Side-chain replacements in a nanobody modelled against ribosomal protein L20

The target was 50S ribosomal protein L20 from the Microgenomates group.

Target sequence: MTKHRLVKAASEATLHAGQYAYAGRKLRKRQLRSLWITRLNIALRQAGMTYSTFINRLKVANITINRKILAEMAVNDSNSFKAIIDKVK

Starting nanobody, numbered sequentially along its chain: QVQLVESGGGLVQAGGSLRLSCAASGFTSKIILMAWYRQAPGKEREWVAAILTSGGSTKYADSVKGRFTISRDNAKNTVYLQMNSLKPEDTAVYYCYVFSDNNYWGQGTQVTVSA

Here is the predicted structure of the unmutated complex.
Amino acid sequence: MTKHRLVKAASEATLHAGQYAYAGRKLRKRQLRSLWITRLNIALRQAGMTYSTFINRLKVANITINRKILAEMAVNDSNSFKAIIDKVK
Amino acid sequence: QVQLVESGGGLVQAGGSLRLSCAASGFTSKIILMAWYRQAPGKEREWVAAILTSGGSTKYADSVKGRFTISRDNAKNTVYLQMNSLKPEDTAVYYCYVFSDNNYWGQGTQVTVSA
Repeated sequence: MTKHRLVKAASEATLHAGQYAYAGRKLRKRQLRSLWITRLNIALRQAGMTYSTFINRLKVANITINRKILAEMAVNDSNSFKAIIDKVK
Repeated sequence: QVQLVESGGGLVQAGGSLRLSCAASGFTSKIILMAWYRQAPGKEREWVAAILTSGGSTKYADSVKGRFTISRDNAKNTVYLQMNSLKPEDTAVYYCYVFSDNNYWGQGTQVTVSA
């Protein structure tokens, strides 16, 4: 047998793991980007505005942050994203 | 007090390279992102590249992806744009942009790419 025979604690975990169906949502690569945009829209609605209102208020404030960067902030830097929302709210 | 000083522009032949720098000083609030924009004669200013200060994530306009690289020196609040394989259509004034408590623009540096 091969090098993978260390089975003592792992055998109990293997029995449980074998019973679960994988979540059938194999997210497509595009769907990961859509999740960022969806999260952006969700965060904006919690602050009481739509995406289109937010974009317009950025223009009024002369804030020229690219939409791809805004989506990145919503996922990976929520404090900076909040700061932008508060600036234009 | 807040100052953005661009440097590194100039004249270069097509296929050549330039490296732009933008030194940011006088900020009392956290810098959230740094970016480069450009404006060619008779055209609107367009976004080129951006970098988040948290985590260092970068994004690029499609027209420059694979040729330009944005980077940052965290210790110096300096952002760079490495421009490789330059084309005449890259000719423009390049502006440094910083967002913190407000939006801030540099004065611009001319990049001219000759055929």

Every structure described here, and every gain or loss in binding, was computed rather than measured.

In round 1, L52I was predicted to impair binding relative to the starting design, which served as the template. Leu52, in CDR2, had rested against Ile69 and Met73 on a target helix, whereas the variant could not be placed reliably. Isoleucine is equally large but branches closer to the backbone, so shape probably mattered here.

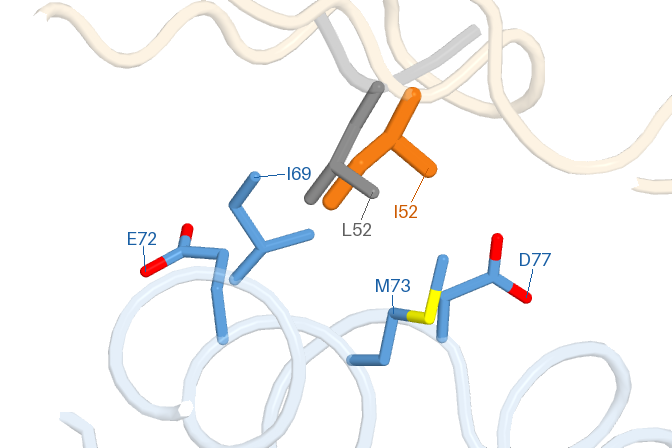
L52I beside target Ile69, Glu72, Met73 and Asp77, with the old side chain in gray, the new one in orange and target residues in blue. Dashes in these pictures mark polar contacts in a single prediction; the description keeps to bonds found in a majority of the models.

Round 2 introduced F99M, and the variant was predicted to bind more weakly. The ring of Phe99, in CDR3, had covered a hydrophobic patch formed by target Ile63, Ile65 and Ile84. Methionine gave no dependable model of the complex, perhaps because a flexible chain cannot stand in for a broad, rigid ring.

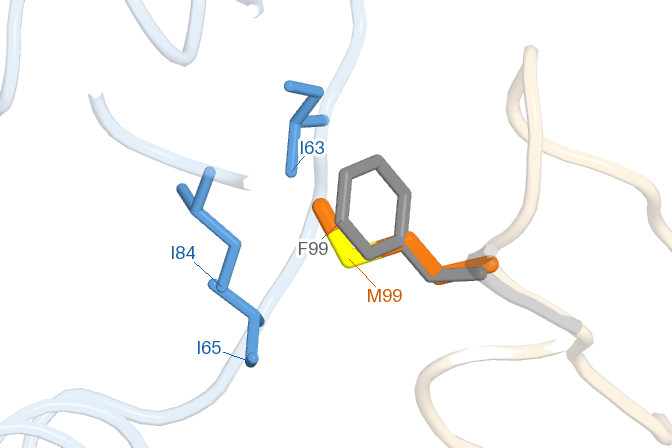
F99M with target Ile63, Ile65 and Ile84.

F99Y, in round 3, was predicted to improve binding and became the template. Tyr99 covered the same isoleucines. Elsewhere, binder Lys30 gained a salt bridge to target Asp77, while binder Ser57 and Tyr97 gained hydrogen bonds to target Asn76 and Thr64, respectively. Binder Leu33 lost its packing against Met73, and Asn103 against Ile63. The benefit may have come from a small resettling of the interface around the retained ring.

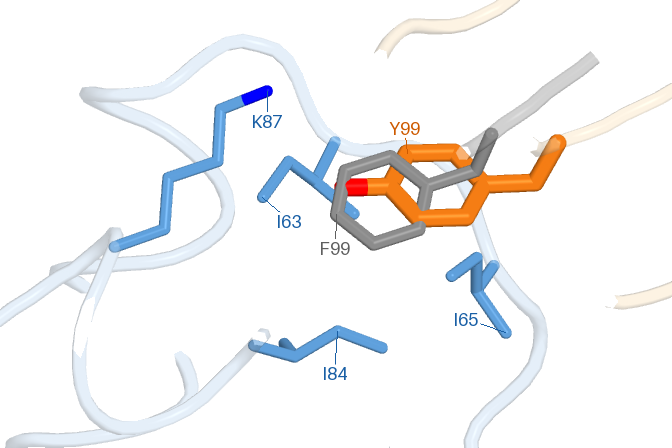
F99Y with target Ile63, Ile65, Ile84 and Lys87.

Round 4 tested Y97S, which was predicted to tighten binding and was carried forward alongside F99Y. Tyr97, in CDR3, had hydrogen-bonded to Thr64 and leaned on Thr64 and Ile65 in a target loop; Ser97 made no consistent contact. Binder Tyr37 and Asn103 gained packing against Thr64, but the Lys30 salt bridge and the bond from Asn103 to the backbone of target Asn62 disappeared. These contacts did not readily explain the improvement.

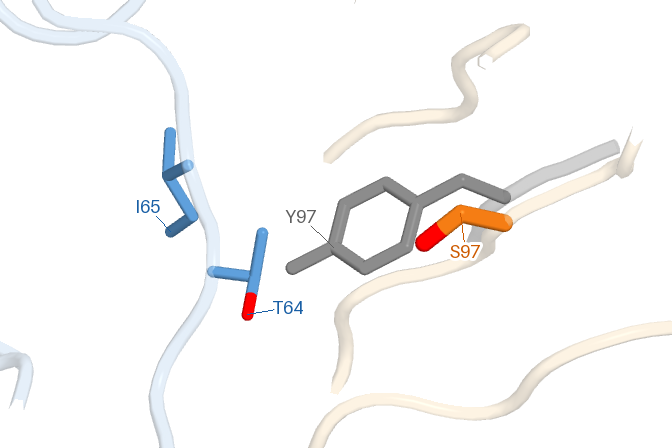
Y97S with target Thr64 and Ile65.

In round 5, K30R + N103Q was predicted to weaken binding. Unlike Lys30 in this template, Arg30 in CDR1 formed a salt bridge with target Asp77 and a hydrogen bond to Ser80. Gln103, in CDR3, kept the packing and backbone hydrogen bond that asparagine had made with Thr64. However, binder Lys65 came close to target Lys68, and repulsion between them may have offset the gains. Neither replacement could be blamed individually.

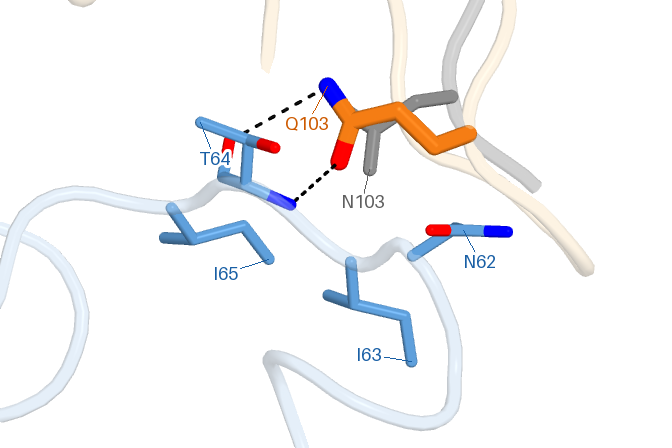
N103Q with target Asn62, Ile63, Thr64 and Ile65.

Weaker binding was the prediction for L33F in round 6. Leu33, in CDR1, had touched target Ile65, and phenylalanine reached Met73 as well, but binder Tyr99 lost its own contact with Ile65. The added bulk may have crowded the tyrosine off part of its patch.

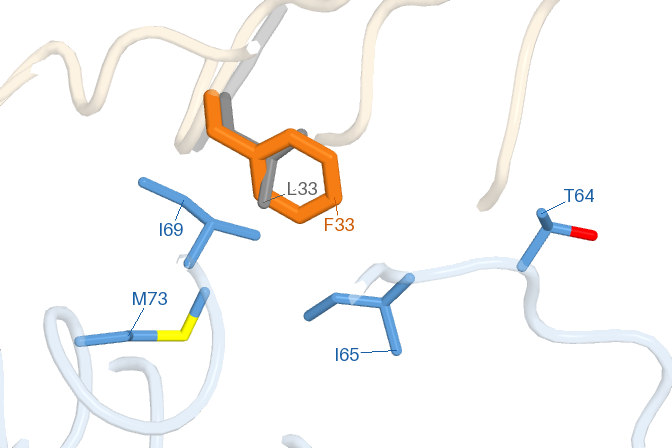
L33F with target Thr64, Ile65, Ile69 and Met73.

Round 7 combined S57T + N103R and was predicted to impair binding. The nanobody docked differently. Ser57, in CDR2, had hydrogen-bonded to target Glu72 and Asn76, whereas Thr57 only grazed Ala83 and Lys87. Arg103 left Thr64 for a salt bridge with Asp77, which apparently did not compensate for the original contacts.

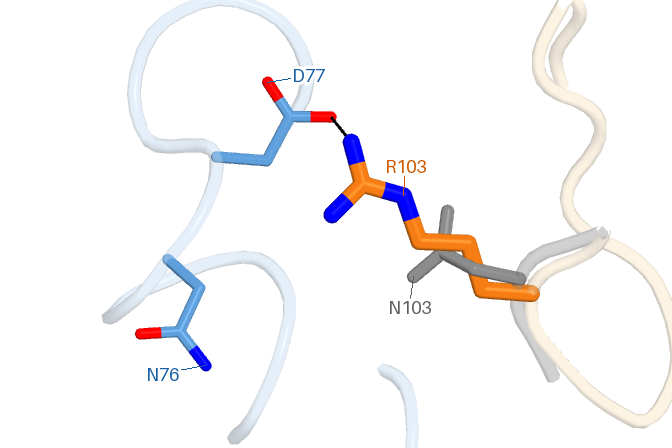
N103R with target Asn76 and Asp77, the two models superimposed.

In round 8, L52I was applied to the current template and was predicted to bind much more weakly. Leu52 by then lay against target Ile69, Glu72 and Met73. As in round 1, isoleucine left the docking uncertain, reinforcing the inference that this helix surface suited the shape of leucine.

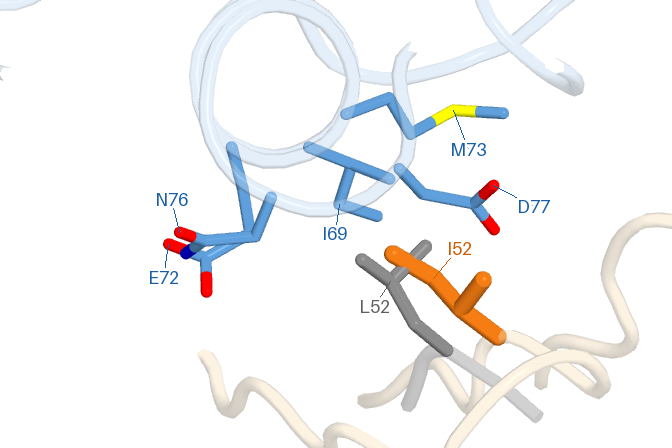
L52I with target Ile69, Glu72, Met73, Asn76 and Asp77.

S57T alone, in round 9, was predicted to impair binding. Threonine still touched target Glu72 but lost the serine's hydrogen bonds to Glu72 and Asn76, and binder Lys59 no longer packed against target Lys68. The extra methyl group probably kept the hydroxyl from facing its partners.

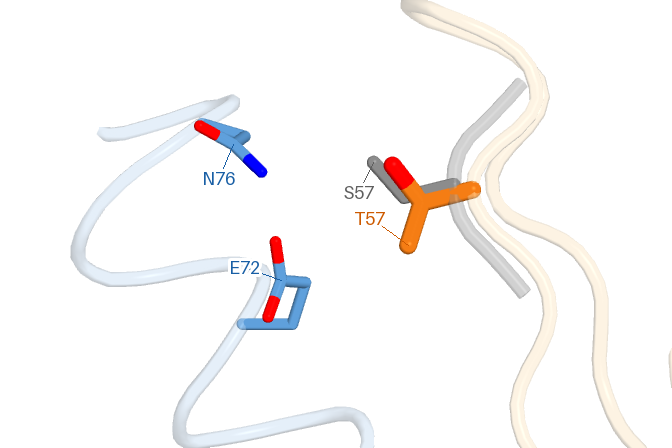
S57T with target Glu72 and Asn76.

For Y99I, in round 10, the prediction was a large loss of binding. Tyr99 had spanned target Ile63, Ile65 and Ile84, and no trustworthy arrangement emerged without it. Together with the methionine result, this suggested that hydrophobicity without a ring was insufficient.

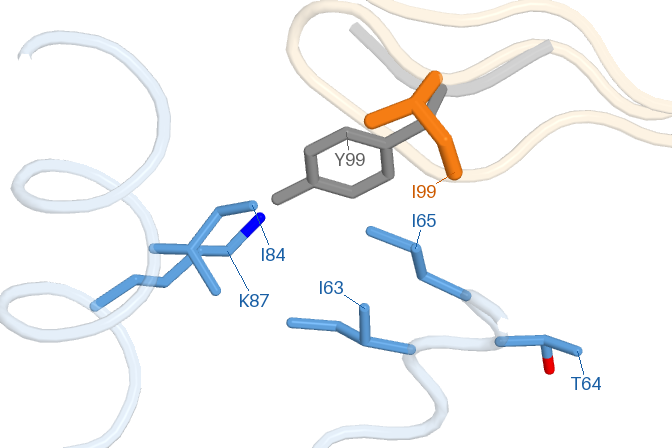
Y99I with target Ile63, Thr64, Ile65, Ile84 and Lys87, the two models superimposed.

Round 11 made the replacement L52M, which was predicted to impair binding severely. Met52 retained contact with target Glu72 and Met73 but not Ile69. Nearby, binder Ser54 lost its contact with Asp77, Ser57 its bond to Asn76 and Lys59 its packing on Lys68, while binder Lys65 approached the like-charged target Lys68. Leucine thus appeared to seat the surrounding loop in a way that neither alternative could.

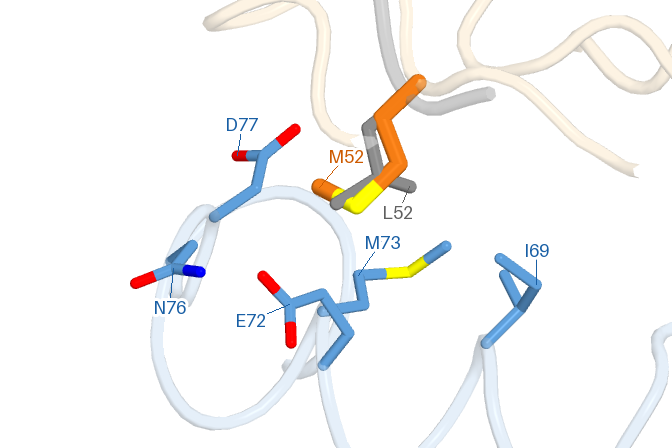
L52M with target Ile69, Glu72, Met73, Asn76 and Asp77.

The round 12 variant, S57D + Y99W, was predicted to bind more weakly. It adopted another orientation, in which Asp57 had left target Glu72 and Asn76 for a salt bridge with Lys87. Trp99 abandoned the isoleucine patch, lying on Ile69, Glu72, Met73 and Asp77 and hydrogen-bonding to the last. Repulsion between Asp57 and Glu72, the larger ring, or both could have driven the shift.

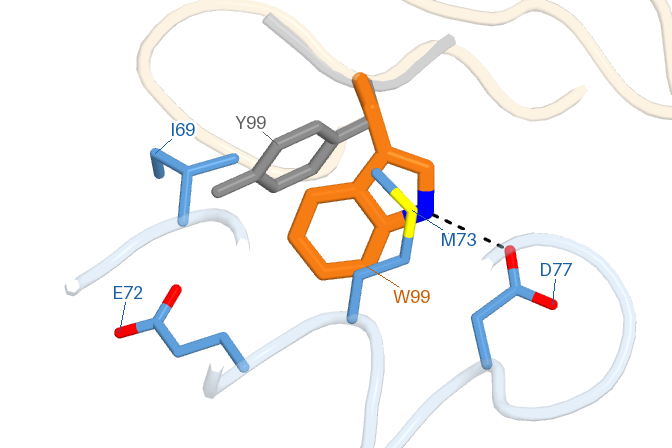
Y99W with target Ile69, Glu72, Met73 and Asp77, the two models superimposed.

In round 13, N103I was predicted to weaken binding greatly. Asn103 had packed against target Thr64 and hydrogen-bonded to its backbone; the variant had no well-defined binding position. Isoleucine has no polar side-chain group, which probably made it a poor partner for the backbone of this loop.

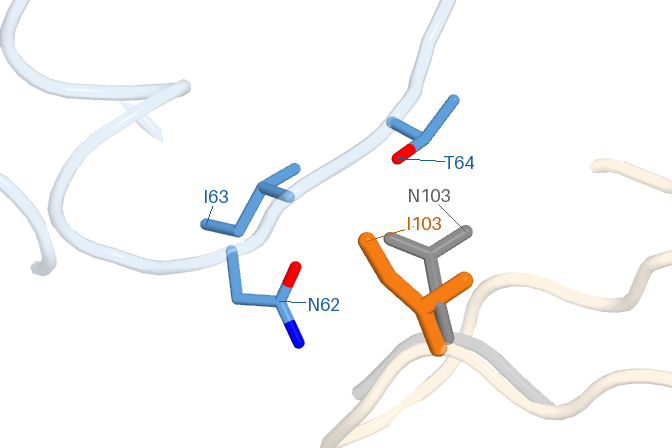
N103I with target Asn62, Ile63 and Thr64, the two models superimposed.

Y99V + N103Q, in round 14, was predicted to bind far more weakly. Neither the contacts of Tyr99 with the target isoleucines nor those of Asn103 with Thr64 could be confirmed for the new residues, because the complex was poorly determined. Loss of the ring was a plausible cause, although glutamine had also been part of an unfavorable pair in round 5.

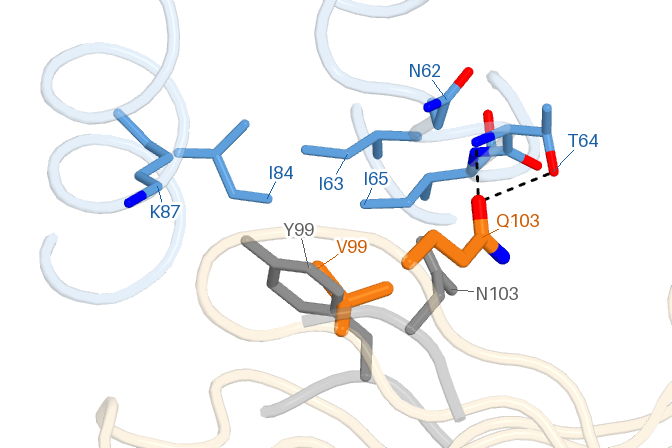
Y99V + N103Q with target Asn62, Ile63, Thr64, Ile65, Ile84 and Lys87.

Round 15 paired I32P + S57G and was predicted to impair binding sharply. Ile32, in CDR1, had rested on target Met73 and Ser80, and Ser57 had bonded to Glu72 and Asn76. The variant could not be docked with confidence. Proline restricts the backbone, while glycine loosens it and offers no hydroxyl, so either may have been responsible.

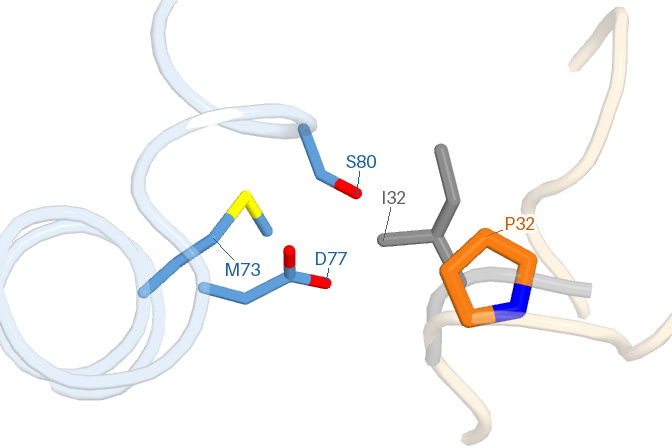
I32P with target Met73, Asp77 and Ser80, the two models superimposed.

Much weaker binding was predicted for I32V in round 16. Valine is only one carbon smaller than isoleucine, yet it yielded no reliable complex. The full reach of Ile32 toward target Met73 and Ser80 therefore seemed important.

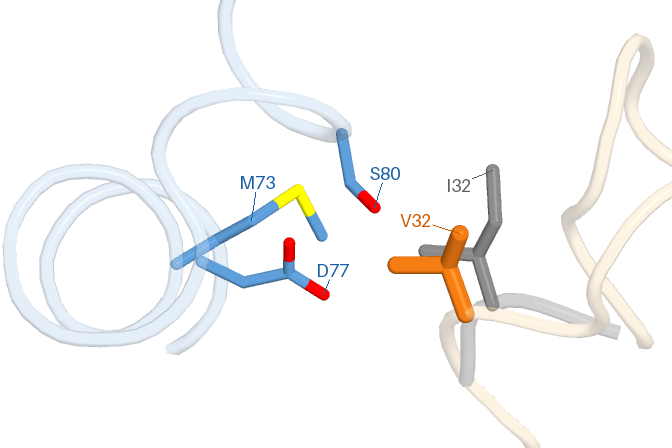
I32V with target Met73, Asp77 and Ser80.

In round 17, L33T + S97Y was predicted to improve binding and became the template. Thr33 kept the contact that leucine had made with target Ile65. The restored Tyr97 packed against Thr64 and Ile65 and hydrogen-bonded to the Ile65 backbone. Binder Lys30 gained a salt bridge to Asp77 and a hydrogen bond to Ser80, and Tyr99 bonded to Lys87, although Asn103 lost its packing on Thr64.

This design differed from the round 3 template only by L33T, so the successive comparisons favored threonine over leucine when Tyr97 was present. A smaller residue at 33 may have left room for both tyrosines around target Ile65, an inference consistent with the effect of bulky Phe33.

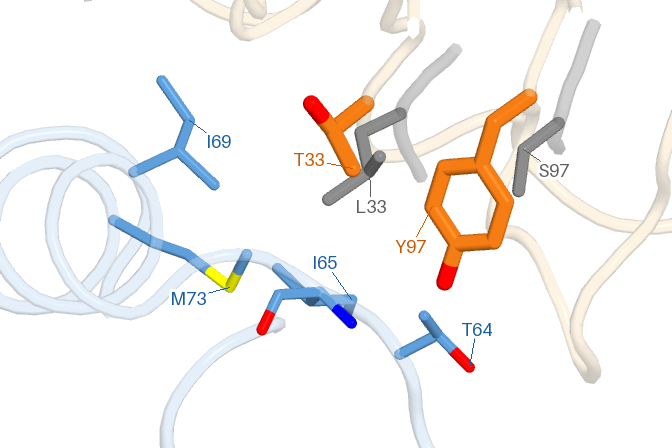
L33T + S97Y with target Thr64, Ile65, Ile69 and Met73.

Round 18 tested S57E + Y99V, and the variant was predicted to bind much more weakly. No dependable placement was found. Glutamate put a negative charge where Ser57 had bonded to target Glu72 and Asn76, while valine removed both the ring over the isoleucines and the hydroxyl that could reach Lys87. Their contributions could not be separated.

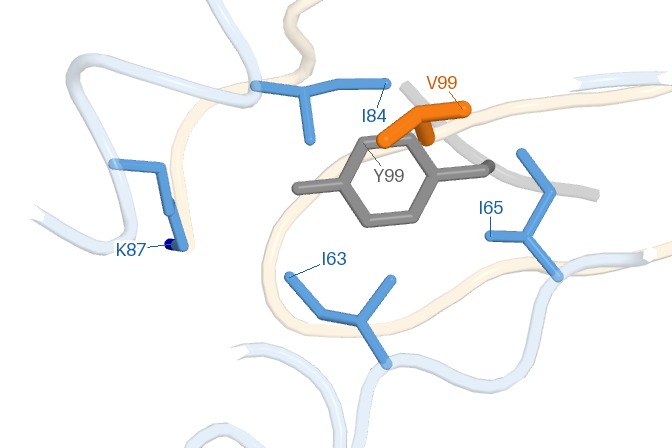
Y99V with target Ile63, Ile65, Ile84 and Lys87.

The best design overall was the round 17 template, which carried L33T + F99Y relative to the start, position 97 having returned to tyrosine. It was predicted to bind far more tightly than the starting nanobody, and its interface was modelled with confidence.

Final sequence: QVQLVESGGGLVQAGGSLRLSCAASGFTSKIITMAWYRQAPGKEREWVAAILTSGGSTKYADSVKGRFTISRDNAKNTVYLQMNSLKPEDTAVYYCYVYSDNNYWGQGTQVTVSA

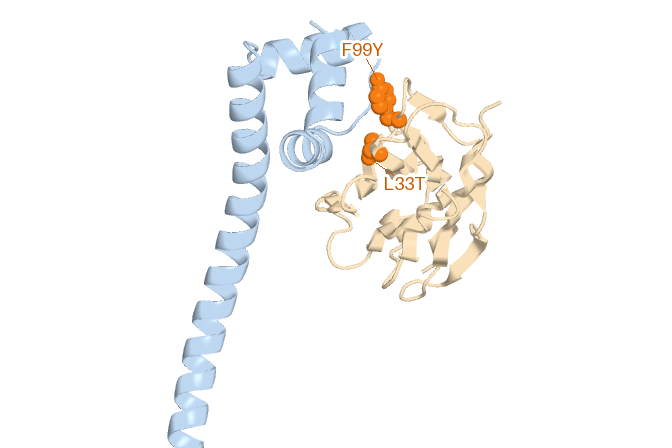
The final complex, with the target in pale blue, the binder in pale orange and the side chains that differ from the start as orange spheres.

Taken together, the predictions favored closely fitted hydrophobic side chains bordered by polar contacts. The target patch of Ile63, Ile65 and Ile84 preferred an aromatic ring at binder position 99, best of all tyrosine, which could also bond to Lys87. The surface around target Ile69 and Met73 preferred leucine at 52 and isoleucine at 32. A compact threonine at 33 suited target Ile65, together with Tyr97, although tyrosine had not been preferred at 97 while Leu33 was present.

Among polar residues, the predictions favored serine at 57 for target Glu72 and Asn76, and asparagine at 103 for the backbone of Asn62 and Thr64. In the final model, binder Lys30, Lys59 and Asp62 formed salt bridges with target Asp77, Glu72 and Lys68, respectively. Framework Tyr37 and Trp105 rested on Thr64, and Trp47 on Asn66 and Lys68. Of these supporting residues, only Lys30 was varied.

The predictions argued against aliphatic side chains at 99, isoleucine or methionine at 52, a shorter residue at 32, added bulk at 33, threonine at 57 and isoleucine at 103. Acidic residues at 57, tryptophan at 99 and longer side chains at 103 also fared poorly, but were tested only in pairs. Even replacements that looked conservative were often predicted to impair binding, and new salt bridges did not make up for leaving the original binding orientation.